Engineer: What is the target?

Analyst: A DUF2513 domain-containing protein from Vibrionaceae, possibly just one domain of it. The site combines a bit of helix, short strands and mostly polar loops.

Engineer: The target sequence is: MDIDYSVIKAILKKLKEMQSPYVSSDEFYLNYLESNCKGFIFHWHLIIENNLISTNKNEINNILDSGLNPSLQNPLKFSQNSIKQLRLTNRGIDFLSSLEKPEITTIILDKFKNEGLSSVIDITKKLAIKVLEKKIDHIIS

The starting minibinder is: SARKLLLKMLKAVKNFVEGSIEYIEALKKSEGEEKEEILELFEKFIENFKERVEQFKEEAKKL

Predicted starting complex, target first:
């Protein structure tokens, strides 16, 4: 399965909308409890592995740490083991903010979609800085 | 309500049993390093259920 940045954006945006400052995982996962939610599970692994979300207790790096148990027999199905309090990290907030800018999203989708998520996050930081530099130059000039 | 809490507990136990069966089957088919990795995941899975039990205890105090 290929990385779909529109799916990542939608997941992070939903979490941002629901957190206050956390959201209970059982409430969050209700958005994805339909059978055949393969897009969600694949992208949730990537989101967690890249530290875009966390809990109130621990830095997390494994999908089980988010209270979600993917089936070993069908990795496109999942159940919940525990309720965690979920939030976006600063890294997750910054990445979502960049993906909400069309000038950055267009470049990512056209030129960098085949890169790994870690590389794309780093690229978006560089692009965001360049956009700010242009705005600063315009304001000062 | 007490009924809603009982239903949550039943669902959690069902999920724990079904997931445990999957882990036990995977462990029987695995050896060496793969088996050690599955054991680490199973330990996390079990610790999550222990946490769920504590959450049910706190919820019961509010009845």
């Amino acid at each position: 399965m290929d990385i779909d940045y529109s799916v990542i954006k939608a997941i992070l945006k939903k979490l941002k909308e629901m957190q206050s400052p956390y959201v209970s995982s059982d409430e969050f996962y209700l958005n994805y409890l339909e059978s055949n939610c393969k897009g969600f599970i694949f992208h949730w692994h990537l989101i967690i592995e890249n530290n875009l979300i966390s809990t109130n207790k621990n830095e997390i790096n494994n999908i089980l740490d988010s209270g979600l148990n993917p089936s070993l027999q069908n990795p496109l199905k999942f159940s919940q083991n525990s309720i965690k309090q979920l939030r976006l990290t600063n890294r997750g907030i910054d990445f979502l903010s960049s993906l909400e800018k069309p000038e950055i999203t267009t470049i990512i989708l056209d030129k960098f979609k085949n890169e790994g998520l870690s590389s794309v996050i780093d690229i978006t930081k560089k692009l965001a800085i360049k956009v700010l530099e242009k705005k600063i130059d315009h304001i000062i000039s | 309500s007490a009924r809603k809490l009982l239903l949550k507990m039943l669902k959690a136990v069902k999920n724990f049993v079904e997931g445990s069966i999957e882990y036990i089957e995977a462990l029987k088919k695995s050896e060496g390093e793969e088996k050690e990795e599955i054991l680490e995941l199973f330990e996390k899975f079990i610790e999550n259920f222990k946490e769920r039990v504590e959450q049910f205890k706190e919820e019961a105090k509010k009845l």

How do they meet?

Analyst: The binder's first helix lies against target Ser71, Leu72, Gln73 and Ser79. Its second covers target Leu64, Asp65, Asn69 and the loop from Asn81 to Lys84. All structures and binding effects here are computed, not measured.

Engineer: Take binder Tyr23 to Pro, Asn48 to Asp and Glu51 to Val. What happens?

Analyst: That variant ranks far worse than the start, with no reliable pose. Tyr23 rests on target Leu72, Asn48 hydrogen-bonds to Lys84 and the Leu64 backbone, and Glu51 pairs with Lys57 and Lys84. Valine cannot form those salt bridges, and proline may distort the helix.

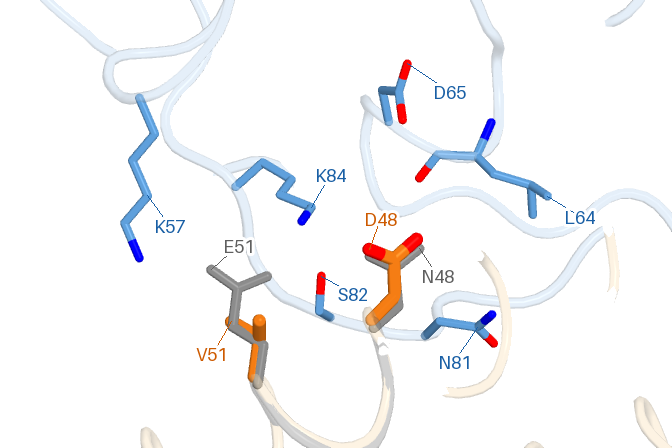
Asn48 to Asp and Glu51 to Val overlaid on the earlier pose near target Lys57, Leu64 and Lys84, with old side chains gray, new ones orange and target residues blue. In every panel, a dashed line is a polar contact in that particular model; a bond that most other predictions lack is treated as absent in the text.

Engineer: What about Leu41 to Phe, Lys44 to Pro and Glu51 to Ala?

Analyst: Predicted affinity is much lower, and the placement is uncertain. Leu41 and Lys44 both touch target Leu64, and Lys44 pairs with Asp65. Removing the charges at 44 and 51 while putting proline in a helix could explain it.

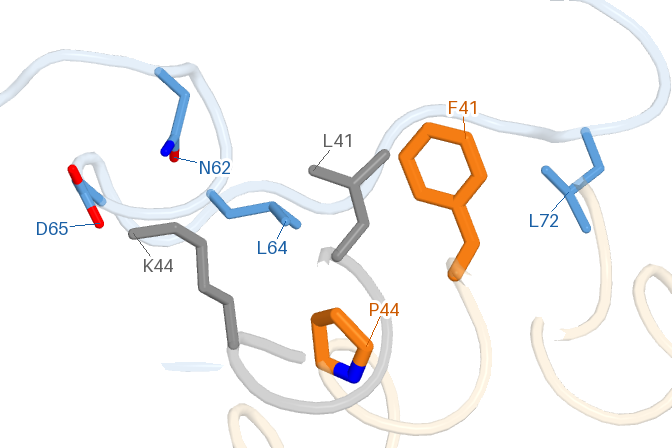
Lys44 to Pro and Leu41 to Phe beside target Asn62, Leu64 and Asp65.

Engineer: And Glu22 to Tyr, Leu41 to Gly and Phe45 to His?

Analyst: The modelled interaction gets far weaker, with no trustworthy docking. Glu22 hydrogen-bonds to target Ser71 and the Leu72 backbone, a fit that bulky tyrosine may not reproduce. Glycine leaves no side chain for Leu64, and histidine alters the ring against Asn69 and Asn81.

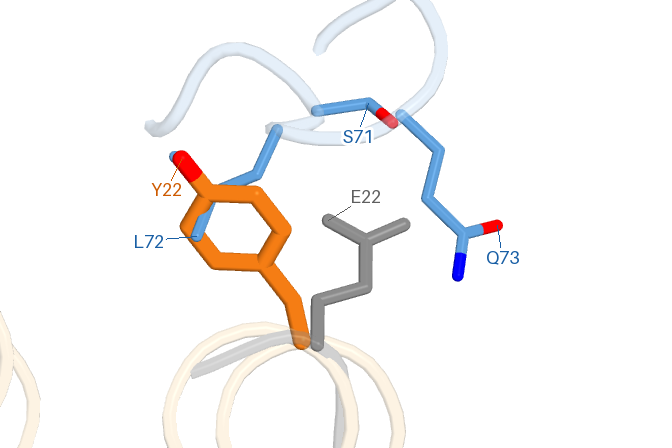
Glu22 to Tyr overlaid on the earlier pose near target Ser71, Leu72 and Gln73.

Engineer: How about Gly19 to Ser, Lys35 to Arg and Asn48 to Tyr?

Analyst: This is predicted to bind far more tightly and becomes the running best. Where glycine only grazes target Asn69, serine hydrogen-bonds to it. Tyr48 gives up asparagine's hydrogen bonds but spreads across Leu64, Asp65, Asn81, Ser82 and Lys84, and hydrogen-bonds to Asp65. Position 35 makes no lasting contact either way.

Nearby, the binder's Phe49 backbone gains a hydrogen bond to target Asn81 and Gln55 gains one to Ser82, while Phe45 stops packing against Asn81. The broad ring and the new hydroxyl both plausibly help, but neither is isolated.

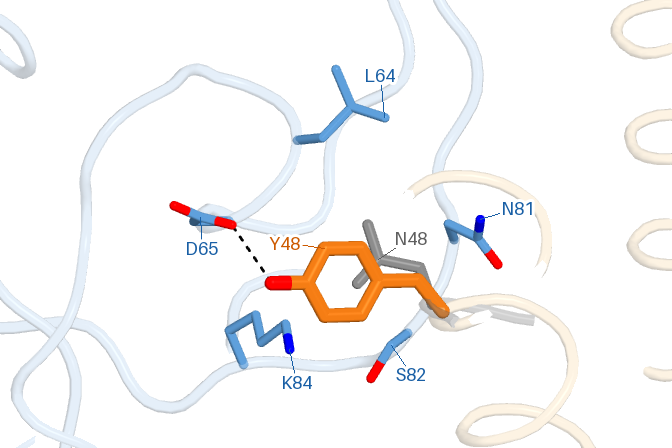
Asn48 to Tyr among target Leu64, Asp65, Asn81, Ser82 and Lys84.

Engineer: From there, what do Asn15 to Asp and Leu41 to Asn do?

Analyst: Predicted affinity is higher, making this the running best. Position 15 touches target Ser79 before and after. Asn41 keeps leucine's contact with Leu64 and adds a hydrogen bond to Asn62, so a small amide seems to suit this partly polar spot, though the swaps come together. Binder Arg52 also gains contact with Asn81, while Lys44 loses its packing against Leu64.

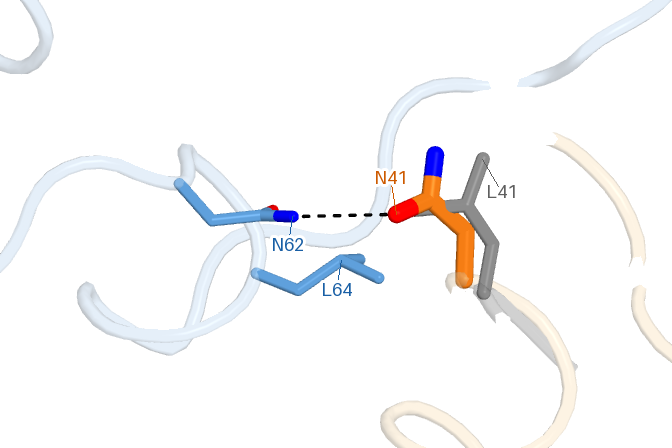
Leu41 to Asn beside target Asn62 and Leu64.

Engineer: What of Glu25 to Gln, Phe45 to Glu and Tyr48 to His?

Analyst: It ranks far worse than the running best. Gln25 keeps the hydrogen bond to target Gln73, and Glu45 trades contacts with Asn69 and Asn81 for a hydrogen bond to Ser79. His48 still touches Asn81 and Ser82 but loses Leu64, Asp65 and Lys84. Binder hydrogen bonds from Phe49, Glu51 and Gln55 to that loop also disappear. The smaller ring may be unable to span the site.

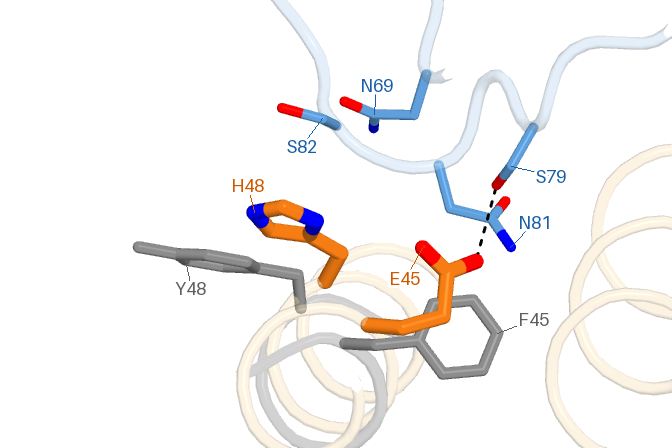
Tyr48 to His and Phe45 to Glu near target Asn69, Ser79, Asn81 and Ser82, with the old binder overlaid on the new pose.

Engineer: And Glu37 to Lys with Phe45 to Asn?

Analyst: Predicted affinity is about the same, so neither is kept. Position 37 has no steady partner on the target. Asn45 hydrogen-bonds to target Asn69 instead of leaning on it, and the backbone bond to Asn81 goes. Binder Tyr23 gains a bond to Asn69 as Ser19 loses its own, so gains and losses may cancel.

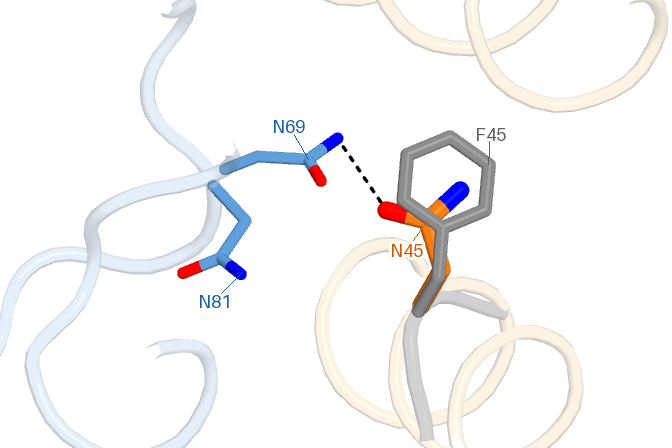
Phe45 to Asn beside target Asn69 and Asn81.

Engineer: Suppose Phe45 to Asn comes with Leu39 to Ile?

Analyst: The ranking is essentially unchanged, and the running best stays. Position 39 makes no regular target contact. Asn45 again hydrogen-bonds to target Asn69 and binder Lys44 regains Leu64, but Tyr48, Arg52 and Gln55 each lose some contact with Asn81 or Ser82. A ring at 45 appears dispensable.

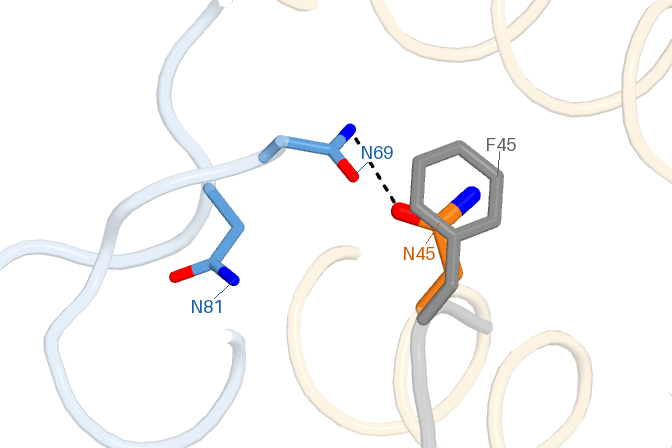
Phe45 to Asn near target Asn69 and Asn81.

Engineer: What about Tyr23 to His, Arg52 to Gly and Gln55 to His?

Analyst: The variant is predicted to bind far more weakly and has no dependable pose. Arg52 lies along target Asn81, Ser82 and Ile83, while Gln55 hydrogen-bonds to Ser82 and the Ile83 backbone. Glycine cannot cover that loop, and histidines may poorly replace Gln55 there and Tyr23 against Leu72.

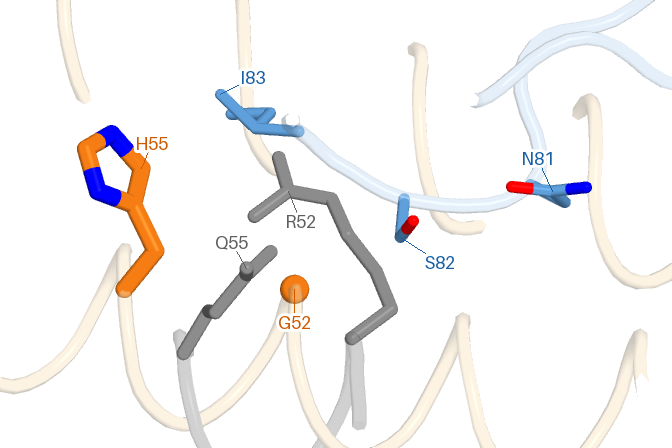
Arg52 to Gly and Gln55 to His beside target Asn81, Ser82 and Ile83.

Engineer: How do Glu22 to Arg and Phe45 to Tyr fare?

Analyst: They rank far worse, with the binder's position unresolved. Arginine donates hydrogen bonds where Glu22 accepts them, a likely mismatch for target Ser71 and the Leu72 backbone. Tyrosine's extra hydroxyl near Asn69 could also contribute.

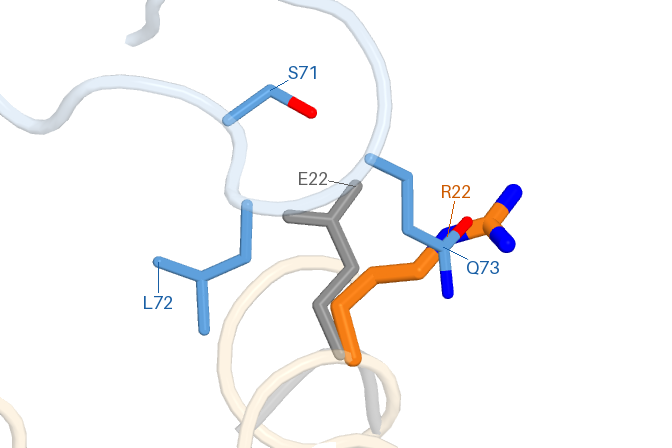
Glu22 to Arg overlaid on the earlier pose near target Ser71, Leu72 and Gln73.

Engineer: And Glu25 to Asp, Phe45 to Glu and Arg52 to Lys?

Analyst: The modelled interaction is much weaker, and no clear arrangement emerges. Shorter aspartate may miss target Gln73, glutamate puts a charge by neutral Asn69, and lysine lacks the flat end that arginine can lay against the Asn81 to Ile83 stretch.

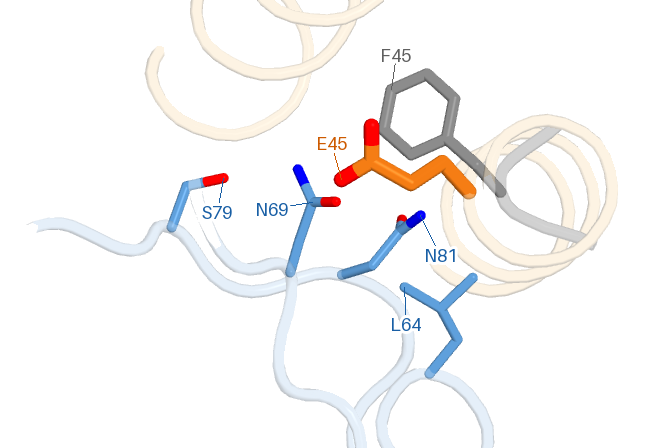
Phe45 to Glu overlaid on the earlier pose near target Leu64, Asn69, Ser79 and Asn81.

Engineer: What happens with Leu27 to Ile, Ile38 to Leu and Phe45 to Asn?

Analyst: This ranks better, and all three carry forward as the running best. Position 27 stays without steady target contact, Leu38 now brushes target Leu72, and Asn45 only skims Leu64 and Asn69. Binder Lys44 regains Leu64, while Tyr48 loses Ser82, and Phe49 and Arg52 lose Asn81.

Those contacts don't explain the gain. Since the other Asn45 variants rank level, subtle repacking within the binder by the swaps at 27 and 38 is one possibility.

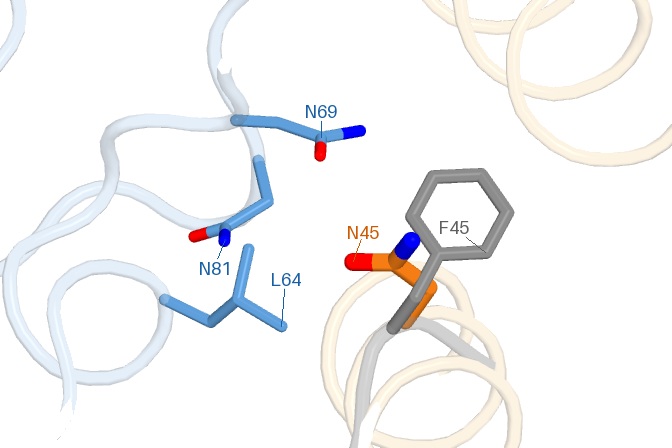
Phe45 to Asn among target Leu64, Asn69 and Asn81.

Engineer: On that design, what about Lys44 to Glu, Tyr48 to Ala and Glu51 to Ser?

Analyst: Predicted affinity is far lower, and the docking is unreliable. Glu44 would face target Asp65 with a like charge where lysine forms a salt bridge. Alanine removes the ring spanning Leu64 and Asn81, and serine cannot replace Glu51's charge pairing with Lys84.

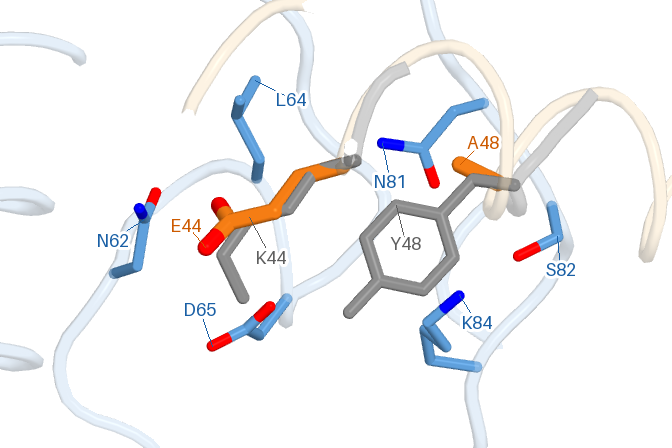
Tyr48 to Ala and Lys44 to Glu overlaid on the earlier pose near target Leu64, Asp65, Asn81 and Lys84.

Engineer: And Lys44 to Ala with Arg52 to Leu?

Analyst: That is predicted to bind much more weakly, without a settled pose. Alanine lacks Lys44's reach to target Asn62 and Leu64 and its charge for Asp65. Leucine might suit Ile83, but is shorter than arginine and may fit polar Ser82 poorly.

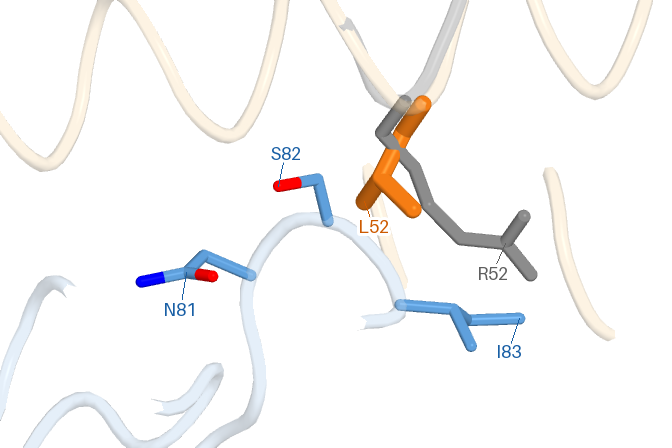
Arg52 to Leu overlaid on the earlier pose near target Asn81, Ser82 and Ile83.

Engineer: How about Glu51 to Met and Arg52 to Gln?

Analyst: The pair ranks far worse, and the complex is poorly defined. Methionine keeps length but lacks the carboxylate that engages target Ser82 and Lys84. Glutamine may cover less of Ser82 and Ile83 than arginine does.

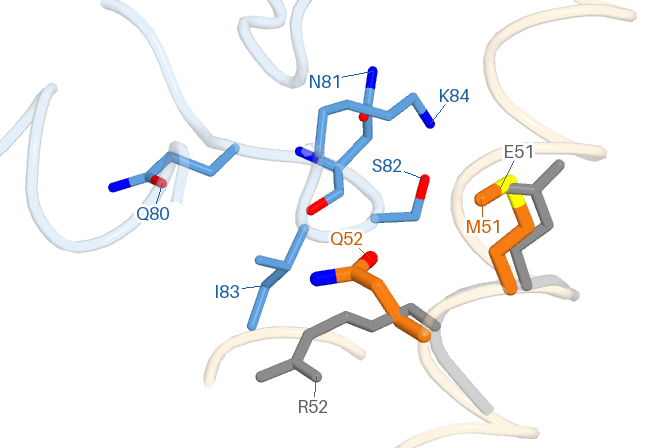
Glu51 to Met and Arg52 to Gln overlaid on the earlier pose near target Ser82, Ile83 and Lys84.

Engineer: What do Arg52 to Lys and Gln55 to Pro give?

Analyst: A far weaker modelled interaction, with no credible placement. Both original residues rest against target Ser82 and Ile83. Proline cannot supply Gln55's hydrogen bond to the Ile83 backbone and may bend the helix, so lysine's share is unclear.

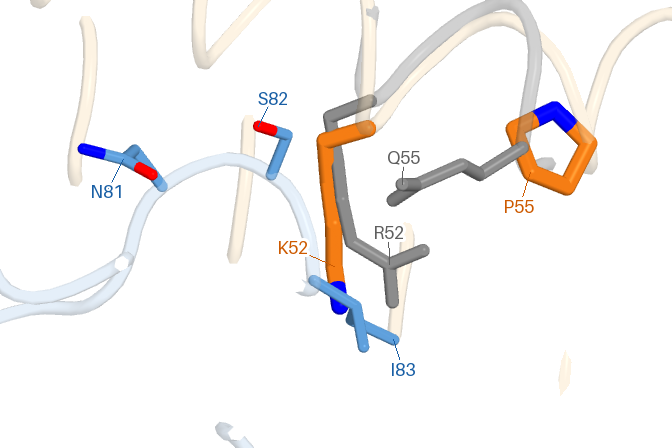
Arg52 to Lys and Gln55 to Pro overlaid on the earlier pose near target Asn81, Ser82 and Ile83.

Engineer: And Asn41 to Tyr, Asn45 to Asp and Arg52 to Gln?

Analyst: Predicted affinity is much lower, with the pose in doubt. Tyrosine may crowd the spot where Asn41 hydrogen-bonds to target Asn62. Aspartate brings a charge near Leu64 and Asn69, and glutamine shortens the side chain against Ser82 and Ile83.

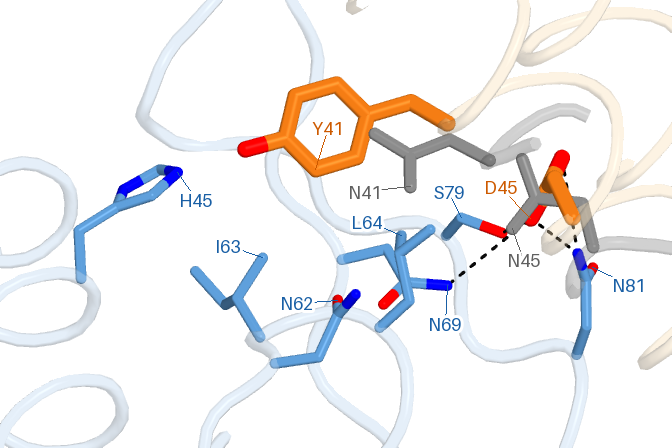
Asn41 to Tyr and Asn45 to Asp near target Asn62, Leu64, Asn69 and Asn81.

Engineer: What about Asp15 to Tyr, Lys44 to Met and Arg52 to Lys?

Analyst: It ranks far worse and finds no convincing fit. Tyrosine adds bulk beside target Ser79, and methionine cannot form the salt bridge to Asp65. Lysine at 52 keeps the charge but changes the shape against Ser82 and Ile83. Any of these could matter.

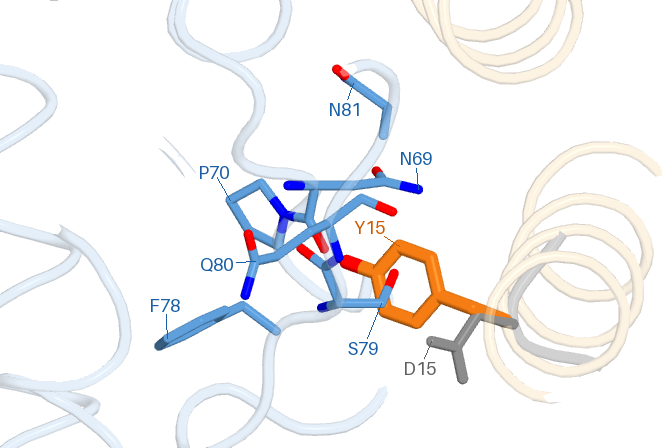
Asp15 to Tyr overlaid on the earlier pose near target Asn69, Phe78, Ser79 and Asn81.

Engineer: And Ala26 to Glu with Gln55 to Glu?

Analyst: The modelled interaction is about as strong as before, so the running best stands. Glu26 turns a glancing touch on target Leu72 into packing and hydrogen-bonds to Gln73, without evident net benefit. Glu55, shaped like glutamine, keeps the contacts with Ser82 and Ile83, including the backbone hydrogen bond.

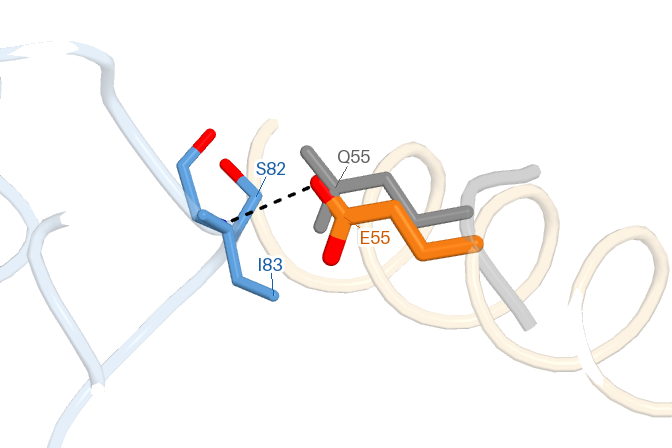
Gln55 to Glu beside target Ser82 and Ile83.

Engineer: Which design is best overall?

Analyst: The one carrying Asn15 to Asp, Gly19 to Ser, Leu27 to Ile, Lys35 to Arg, Ile38 to Leu, Leu41 to Asn, Phe45 to Asn and Asn48 to Tyr. It ranks far better than the start, and its interface is predicted with confidence.

Its sequence is: SARKLLLKMLKAVKDFVESSIEYIEAIKKSEGEEREELLENFEKNIEYFKERVEQFKEEAKKL

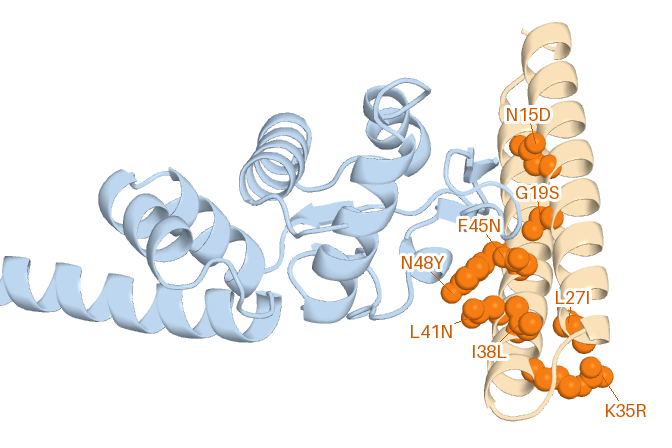
The whole final complex, with the target pale blue, the binder pale orange and side chains that differ from the start as orange spheres.

Engineer: So what does this target want from a binder?

Analyst: On the binder's second helix, the predictions favor a broad, hydrogen-bonding ring, Tyr48, spanning target Leu64, Asp65 and the Asn81 loop. Complementary charges flank it, Lys44 for target Asp65 and Glu51 for Lys84. Asn41 offers a small amide to Asn62, and asparagine is accepted at 45. Arg52, with glutamine or glutamate at 55, covers Ser82 and Ile83.

On the first helix, they favor Ser19's small hydroxyl for target Asn69, Glu22's carboxylate for Ser71 and the Leu72 backbone, and Tyr23's ring against Leu72. Binder Asp15 touches target Ser79, Glu18 pairs with Lys77, and Glu25 hydrogen-bonds to Gln73.

They disfavor helix prolines, acids at 45, lost charges at 44 or 51, shrinking Tyr48, and replacing Glu22 or Arg52. Every variant with such a swap also carries others, so these are patterns in the predictions rather than isolated effects.